User: The target is thioredoxin from Aeromonas, possibly a single domain of the protein, and the binder is a nanobody.

Target: MSNIIKATSAEHCKEQMKSGIVILDFYADWCGPCKILSPVLEQISEEYLDKVRVIKVDVDNDELKPLVTAHRVRGIPTLVFLKDGEVVSTVNGITSKQNIIDKFENL

Starting nanobody: QVQLQESGGGLVQPGGSLRLSCAASGDISSFMALGWYRQSPGKQRELVATISRDGRTWHVYSVKGRFTISRENAKNAWYLQMNSLKPEDTGVYYCHAAISIFRRSWGQGTQVTVSS

Computed backbone of the complex, before any changes:
Amino acid sequence: MSNIIKATSAEHCKEQMKSGIVILDFYADWCGPCKILSPVLEQISEEYLDKVRVIKVDVDNDELKPLVTAHRVRGIPTLVFLKDGEVVSTVNGITSKQNIIDKFENL
Amino acid sequence: QVQLQESGGGLVQPGGSLRLSCAASGDISSFMALGWYRQSPGKQRELVATISRDGRTWHVYSVKGRFTISRENAKNAWYLQMNSLKPEDTGVYYCHAAISIFRRSWGQGTQVTVSS
Repeated sequence: MSNIIKATSAEHCKEQMKSGIVILDFYADWCGPCKILSPVLEQISEEYLDKVRVIKVDVDNDELKPLVTAHRVRGIPTLVFLKDGEVVSTVNGITSKQNIIDKFENL
Repeated sequence: QVQLQESGGGLVQPGGSLRLSCAASGDISSFMALGWYRQSPGKQRELVATISRDGRTWHVYSVKGRFTISRENAKNAWYLQMNSLKPEDTGVYYCHAAISIFRRSWGQGTQVTVSS
């Protein structure tokens, strides 16, 4: 079981990211490194089920464009880490499972 | 506006090889990703392979070990080497460029038919 949410609109995503520890994953179908990262995020979501919520943001979805713009995402994958609605760090490009865990584990 | 033109499609027997080429009308060195999609009759277009700006590649599982994407920035081109072709590889192959986060370009497609 995993706690992965696919954002359907900017409003849906904003409601889901307001509280707790959240990872926003900006991705697209055409992004090969994003496809490598996806199973890593699934593993983390399962291992930390009650600790972290992963929200996938498809940059090709026009309903999500305001989020891509607001976070000034210029490349993918991009992981944005939030605690209670505030951005605490951002990782640009592919990264290791351990580096992702290090960013959120002690928030 | 960047234009993309595929070449190299055709009819080939099972086990054969084809090399697809995509030529771009402009400089590709800064494009975020270059790729190949395919569409079989009655199916949705699927990503076959992609190569990032830094040279990292990804291939869909069904073609892994048989197809290889590569790029040649000096020629504004990228390629799909297709070996050990199977009938299920039949379809229209489209080159694709993710120029930036919101800008994409497509070729018009080239037919690949694998039939005995």

What is the site like?

Expert: It centres on the target's Trp30, with Asp29 and a helical stretch from Gly32 to Ile36 nearby. Another part of the site includes Val59, Asp60, Lys65, Val68 and the loop from Val73 to Ile76. The nanobody, numbered sequentially rather than by an antibody scheme, surrounds Trp30 with Met32 and Ala33 of CDR1 and His96, Ala98 and Arg104 of CDR3. All structures and binding effects here are computed, so however reasonable they look, none is a measurement.

User: Taking this nanobody as the template, what does F102W do?

Expert: The modelled interaction is essentially unchanged, so the template stays. In CDR3, Phe102 rests against the target's Lys65 and Val68. Tryptophan does the same and adds a hydrogen bond to the backbone of target Val59, while binder Ser52 meets target Pro33. The larger ring fits, but the extra contacts bring no evident benefit.

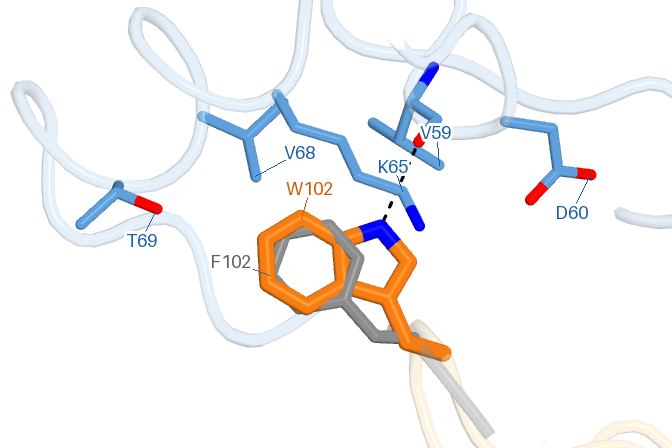
F102W beside target Val59, Lys65 and Val68, with the old side chain gray, the new one orange and target residues blue. Here and below, any dashes link polar atoms that lie close in one sampled model; a bond that most other predictions lack is treated as absent in the text.

User: What about M32D?

Expert: This variant is less likely to bind, by the model, and is dropped. Met32 lies against the target's Trp30 and Gly75, whereas aspartate only grazes Trp30 and Arg74. Hydrogen bonds from binder Tyr37 to target Asp29 and from binder Thr50 to the Trp30 backbone also disappear. A short, charged side chain is probably a poor cover for the indole ring.

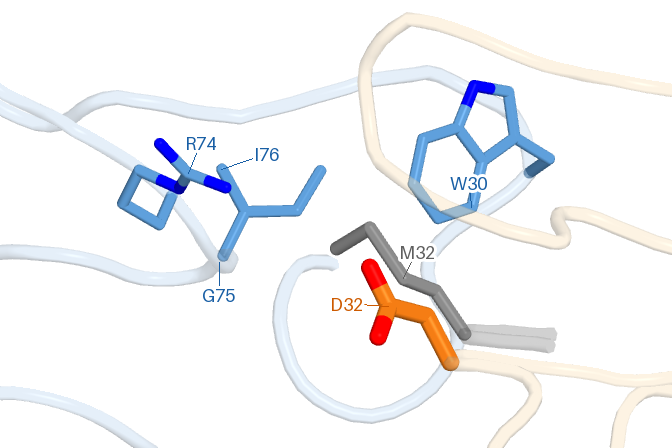
M32D with target Trp30, Arg74 and Gly75.

User: How do A33S, S52T and W58F fare together?

Expert: The modelled interaction gets stronger, and this becomes the template. Ser33 keeps alanine's contact with target Trp30 and hydrogen-bonds to its backbone, while binder Thr50 trades its own bond there for packing. In CDR2, Thr52 reaches target Pro33, where serine has no steady contact, and Phe58 covers target Gly32 and Lys35 as tryptophan does. The added hydroxyl at 33 and methyl at 52 may both help, but their shares cannot be separated.

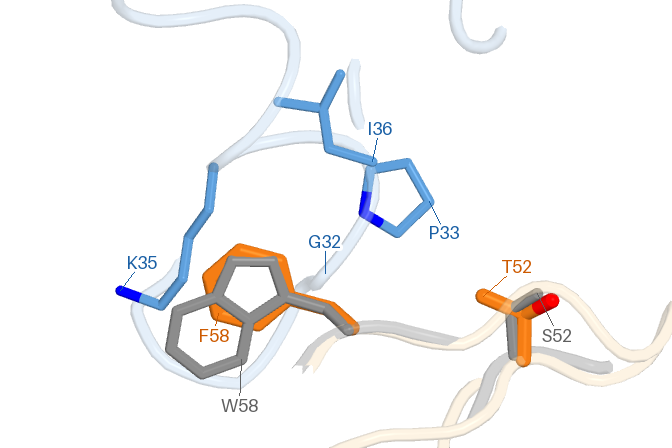
W58F and S52T near target Gly32, Pro33 and Lys35.

User: Suppose that template receives T50F, A98N and I101Y.

Expert: Binding becomes far less likely, by the model, with no reliable placement of the nanobody. In the template, which is kept, Thr50 and Ala98 touch target Trp30, and Ile101 touches target Val59, Arg74 and Ile76. All three replacements are larger, so crowding is a plausible cause.

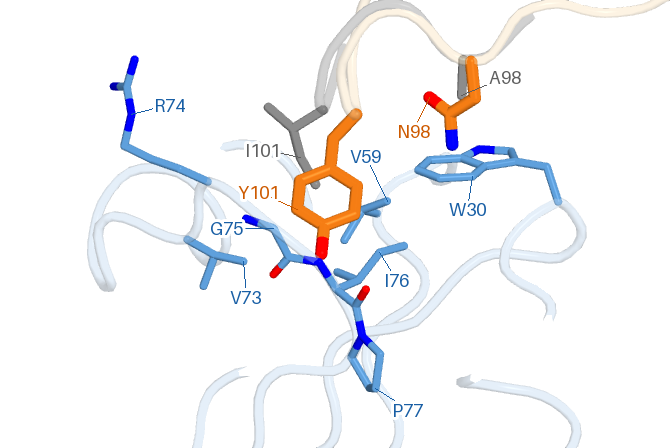
I101Y and A98N laid onto the template's pose, near target Trp30, Val59 and Arg74.

User: And F58L with F102K?

Expert: The modelled interaction gets much weaker, and the pair is discarded. Two aromatic rings go at once, one from the target's Gly32 and Lys35, the other from its Lys65 and Val68. The new lysine might also repel Lys65, though there is no trustworthy structure to check.

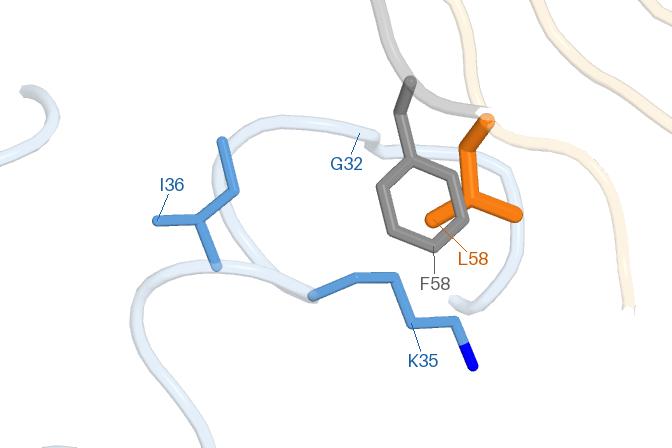
F58L beside target Gly32, Lys35 and Ile36.

User: What happens with M32W and R104H?

Expert: By the model, the variant is much less likely to bind, and its position on the target is uncertain. The template keeps Met32 and Arg104, which both touch target Trp30, with arginine also forming a salt bridge to target Asp60. Histidine is shorter and mostly neutral, so it would struggle to replace that bridge, and tryptophan may be too bulky at 32.

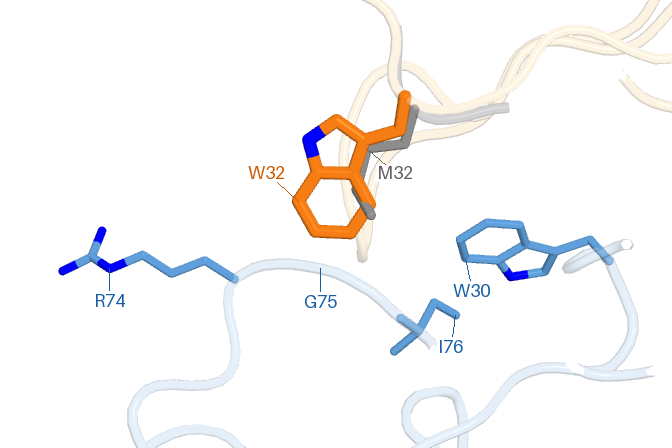
M32W near target Trp30, Gly75 and Ile76.

User: How does CDR3 respond to I101V, F102L and R104Q?

Expert: With a weaker modelled interaction, so these are not kept. Val101 still meets the target's Val59 and Arg74 but exchanges Ile76 for Gly75, and Leu102 retains Lys65 and Val68. Gln104 turns the salt bridge with target Asp60 into a hydrogen bond and leaves Trp30. Either the lost charge or the smaller hydrophobic side chains could be responsible.

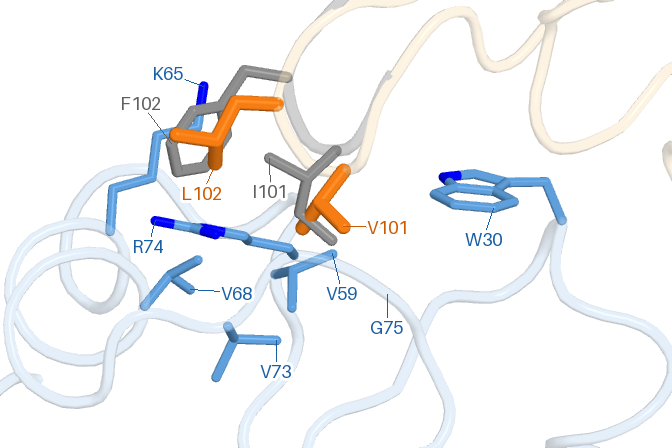
I101V and F102L with target Val59, Lys65, Val68 and Arg74.

User: What does M32Y do alone?

Expert: It makes binding less likely, by the model, and methionine stays. Tyrosine preserves the contacts with target Trp30 and Gly75, and adds both packing and a backbone hydrogen bond at Ile76. However, binder Ile101 loses target Val59 and Ile76, touching Trp30 and Val73 instead. The ring seems to gain its contacts at its neighbour's expense.

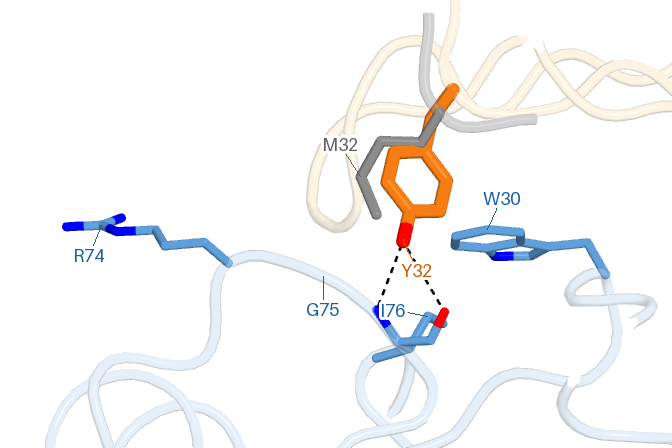
M32Y beside target Trp30, Gly75 and Ile76.

User: What about pairing F58R with R104Q?

Expert: The modelled interaction weakens sharply, no convincing complex forms, and the template stands. Arginine would replace the ring next to target Lys35 with a like charge, while glutamine gives up the salt bridge to target Asp60. The previous variant with R104Q still docks, which casts suspicion on Arg58, although the accompanying mutations differ.

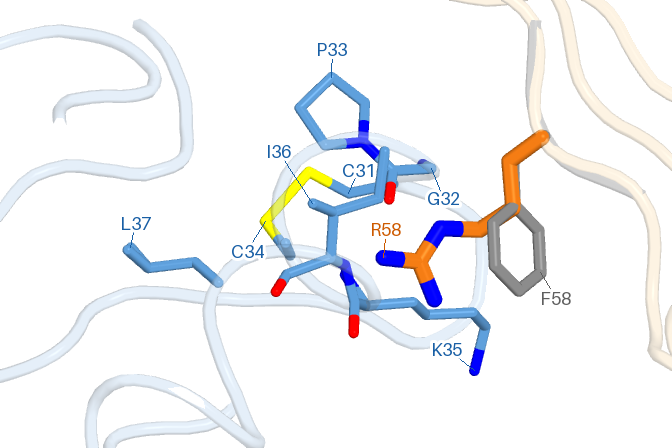
F58R laid onto the template's pose, near target Gly32, Pro33 and Lys35.

User: And M32L with F58W?

Expert: This one is more likely to bind, by the model, and takes over as the template. Leu32 holds on to target Trp30 but lets go of Gly75, which binder Ile101 picks up while releasing Ile76. Binder Thr50 loosens from Trp30, and the restored Trp58 covers target Gly32 and Lys35 as phenylalanine does. Compact leucine or the broader ring may fit better, but the contacts offer no clear explanation.

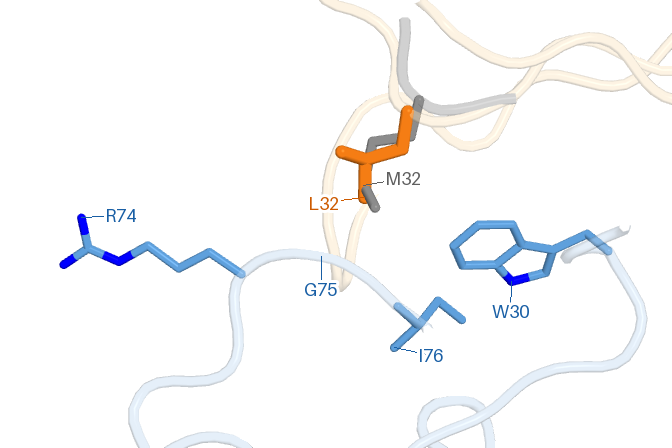
M32L with target Trp30, Gly75 and Ile76.

User: From there, what do W58L and A98S do?

Expert: They make the modelled interaction much weaker, leaving no dependable binding arrangement, and are set aside. Leucine removes the flat surface over target Gly32 and Lys35, and serine puts a polar group where alanine touches Trp30. Both variants with Leu58 fare badly, suggesting a preference for a ring, though neither changes that position alone.

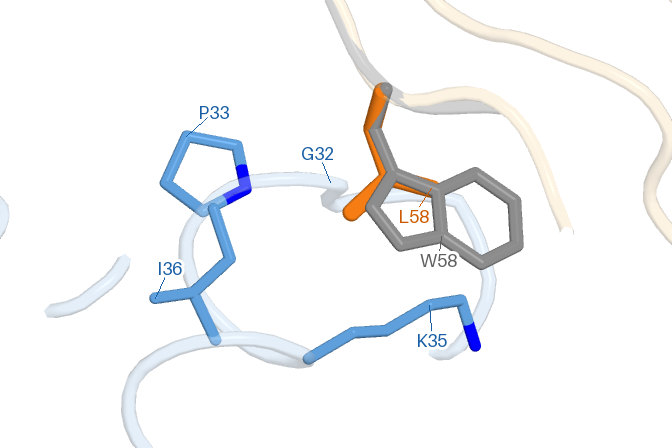
W58L laid onto the template's pose, beside target Gly32, Lys35 and Ile36.

User: What comes of L32F and T52V?

Expert: A variant far less likely to bind, by the model, so the template is unchanged. The nanobody shifts, with Phe32 extending from target Trp30 to Cys31 and Pro33, and Val52 from Pro33 to Gly32 and Ile36. Despite other new contacts, binder Ser33 stops packing on Trp30, Tyr37 loses its bond to target Asp29, and Trp58 leaves target Gly32. The new contacts apparently do not compensate for the disturbed fit.

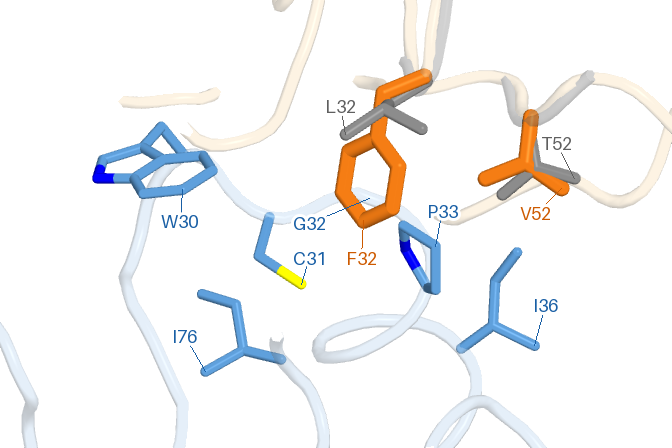
L32F and T52V near target Trp30, Pro33 and Ile36, with the old binder laid onto the new pose.

User: How about I101V, F102E and R104G?

Expert: The modelled interaction becomes far weaker, with no settled orientation, and none is adopted. Valine trims the side chain facing the target's Val59 and Val73 to Gly75, glutamate replaces a ring with a charge beside Val68, and glycine can reach neither Trp30 nor Asp60. Together they probably strip away much of CDR3's grip.

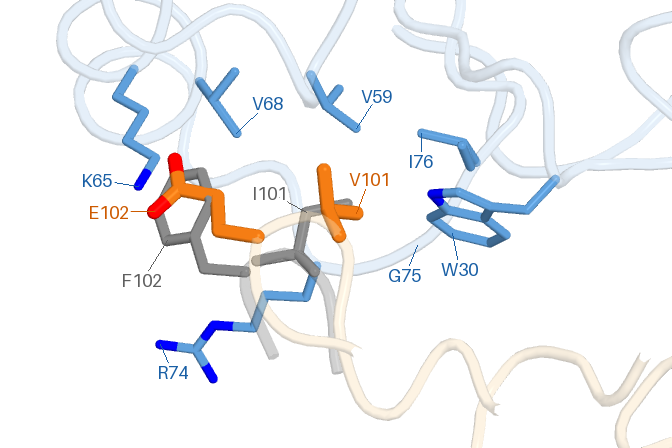
I101V and F102E laid onto the template's pose, near target Val59, Lys65 and Val68.

User: What is the effect of L32Q, I101L and F102Y?

Expert: The model makes binding much less likely, and the template remains. Leu101 exchanges target Gly75 for Trp30 and Ile76, and Tyr102 keeps phenylalanine's contacts while bonding to the target's Val59 backbone. But Gln32 only brushes Trp30, and binder Ser33 loses its hydrogen bond there. As with aspartate, a polar residue at 32 may be the problem, although it is not isolated here.

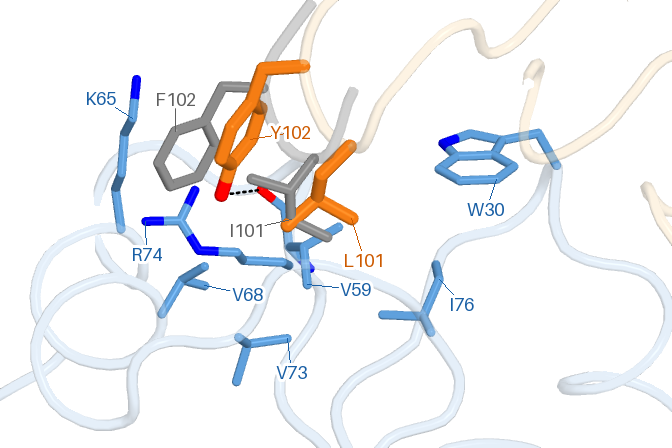
I101L and F102Y with target Trp30, Val59, Lys65 and Val68.

User: And T50S by itself?

Expert: The modelled interaction gets stronger, making this the new template. Thr50 in CDR2 makes only glancing contact with the target's Trp30 and Gly32, whereas serine hydrogen-bonds to the Gly32 backbone. Framework Leu47 now also reaches target Trp30, and binder Trp58 reaches Ile36. Removing a methyl probably lets the hydroxyl orient better and the neighbours settle closer.

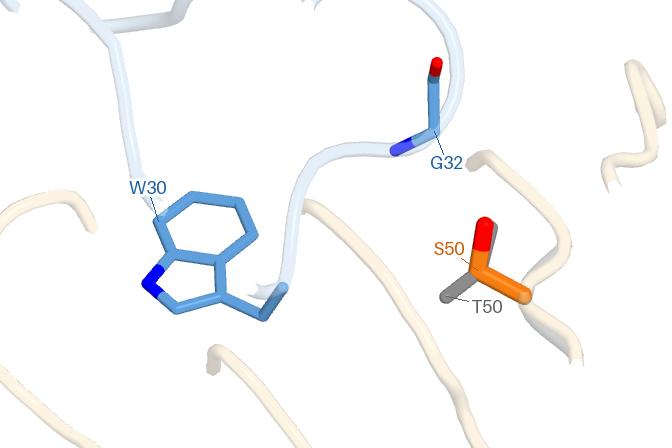
T50S beside target Trp30 and Gly32.

User: What do S33P and A98S do to that template?

Expert: They leave it far less likely to bind, by the model, with no credible docking, and are rejected. Both positions touch target Trp30. Proline lacks serine's ability to donate a hydrogen bond to that backbone and may distort CDR1, while Ser98 again adds polarity beside the indole. Either could contribute.

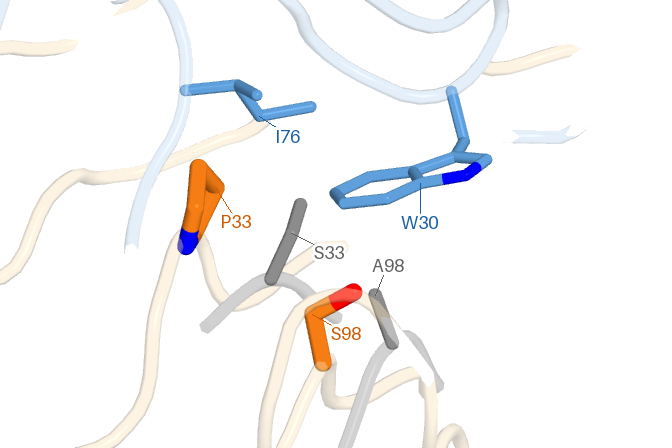
S33P and A98S near target Trp30 and Ile76.

User: What about I101A?

Expert: The modelled interaction gets much weaker, so isoleucine stays. Ile101 spans the target's Val59, Val73, Arg74 and Gly75, and with alanine the nanobody has no well-defined placement. Since nothing else changes, this points directly to a need for hydrophobic bulk that a methyl group cannot supply.

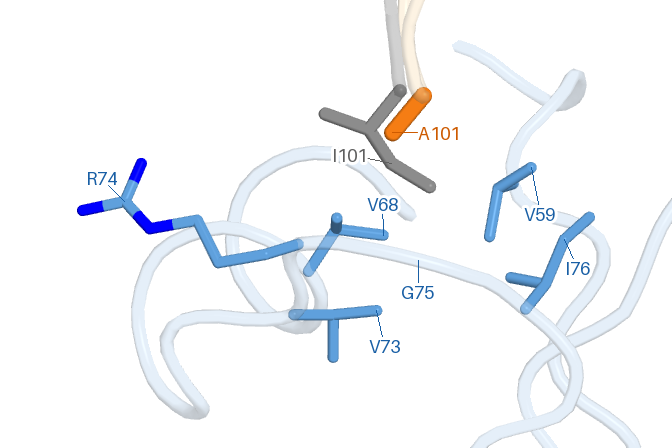
I101A with target Val59, Val73, Arg74 and Gly75.

User: How do S33Y, A98P and F102Y fare?

Expert: By the model, this combination is much less likely to bind and is not kept. Tyr33 spreads over the target's Trp30, Cys31 and Pro33, bonding to the backbone of Ile76 instead of Trp30. Pro98 still touches Trp30, and Tyr102 adds a hydrogen bond to target Thr69. Binder Tyr37 gains Trp30 packing but loses its bond to Asp29. Crowding or loop strain is possible, but the contacts alone do not explain so large a drop.

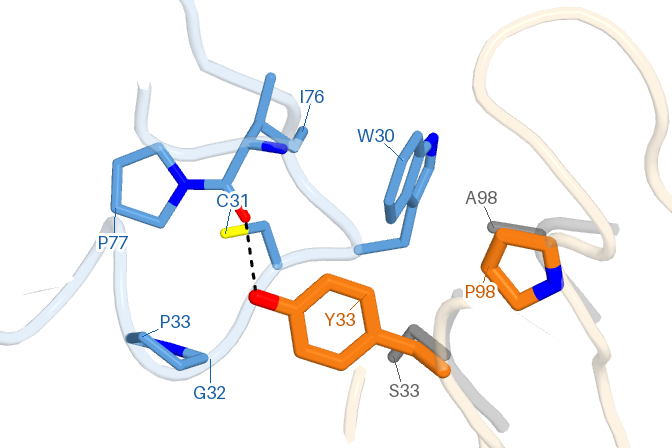
S33Y and A98P near target Trp30, Cys31, Pro33 and Ile76.

User: Which design is best overall?

Expert: The template carrying M32L, A33S, T50S and S52T, with position 58 back to tryptophan. It is far more likely to bind than the starting nanobody, by the model, and its interface is predicted with confidence.

Final nanobody: QVQLQESGGGLVQPGGSLRLSCAASGDISSFLSLGWYRQSPGKQRELVASITRDGRTWHVYSVKGRFTISRENAKNAWYLQMNSLKPEDTGVYYCHAAISIFRRSWGQGTQVTVSS

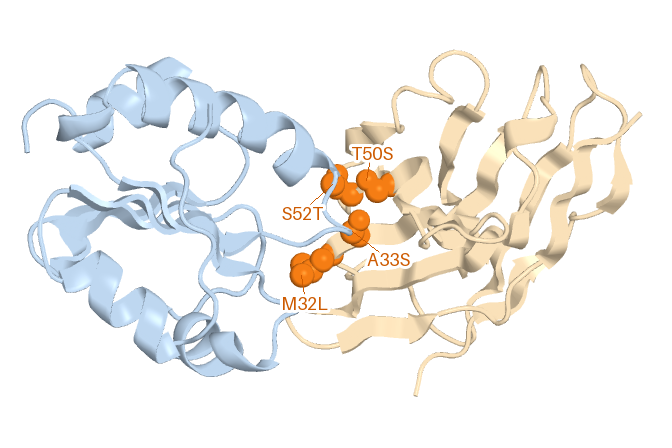
The final complex, with the target pale blue, the binder pale orange and side chains that differ from the start as orange spheres.

User: So what does this target want from a binder?

Expert: The predictions favor a snug enclosure for target Trp30, built from binder Leu32, Ser33, Leu47, His96, Ala98 and Arg104. Position 32 does best with a medium-sized hydrophobic side chain. Small hydroxyls at 33 and 50 bond to the backbones of target Trp30 and Gly32, and binder Tyr37 bonds to Asp29 and the Trp30 backbone.

Along the neighbouring helix, they favor Thr52 against target Pro33 and an aromatic ring at 58 over Gly32, Lys35 and Ile36. In CDR3, they favor isoleucine at 101 between target Val59 and the Val73 loop, phenylalanine or tryptophan at 102 against Lys65 and Val68, and arginine at 104 paired with Asp60.

The clearest things to avoid are aspartate or tyrosine at 32 and alanine at 101. Evidence from combined mutations also argues against bulky residues at 33 and 50, replacing Ala98, charges at 58 or 102, and giving up Arg104. Extra contacts alone do not ensure a stronger predicted interaction, especially when they displace existing ones.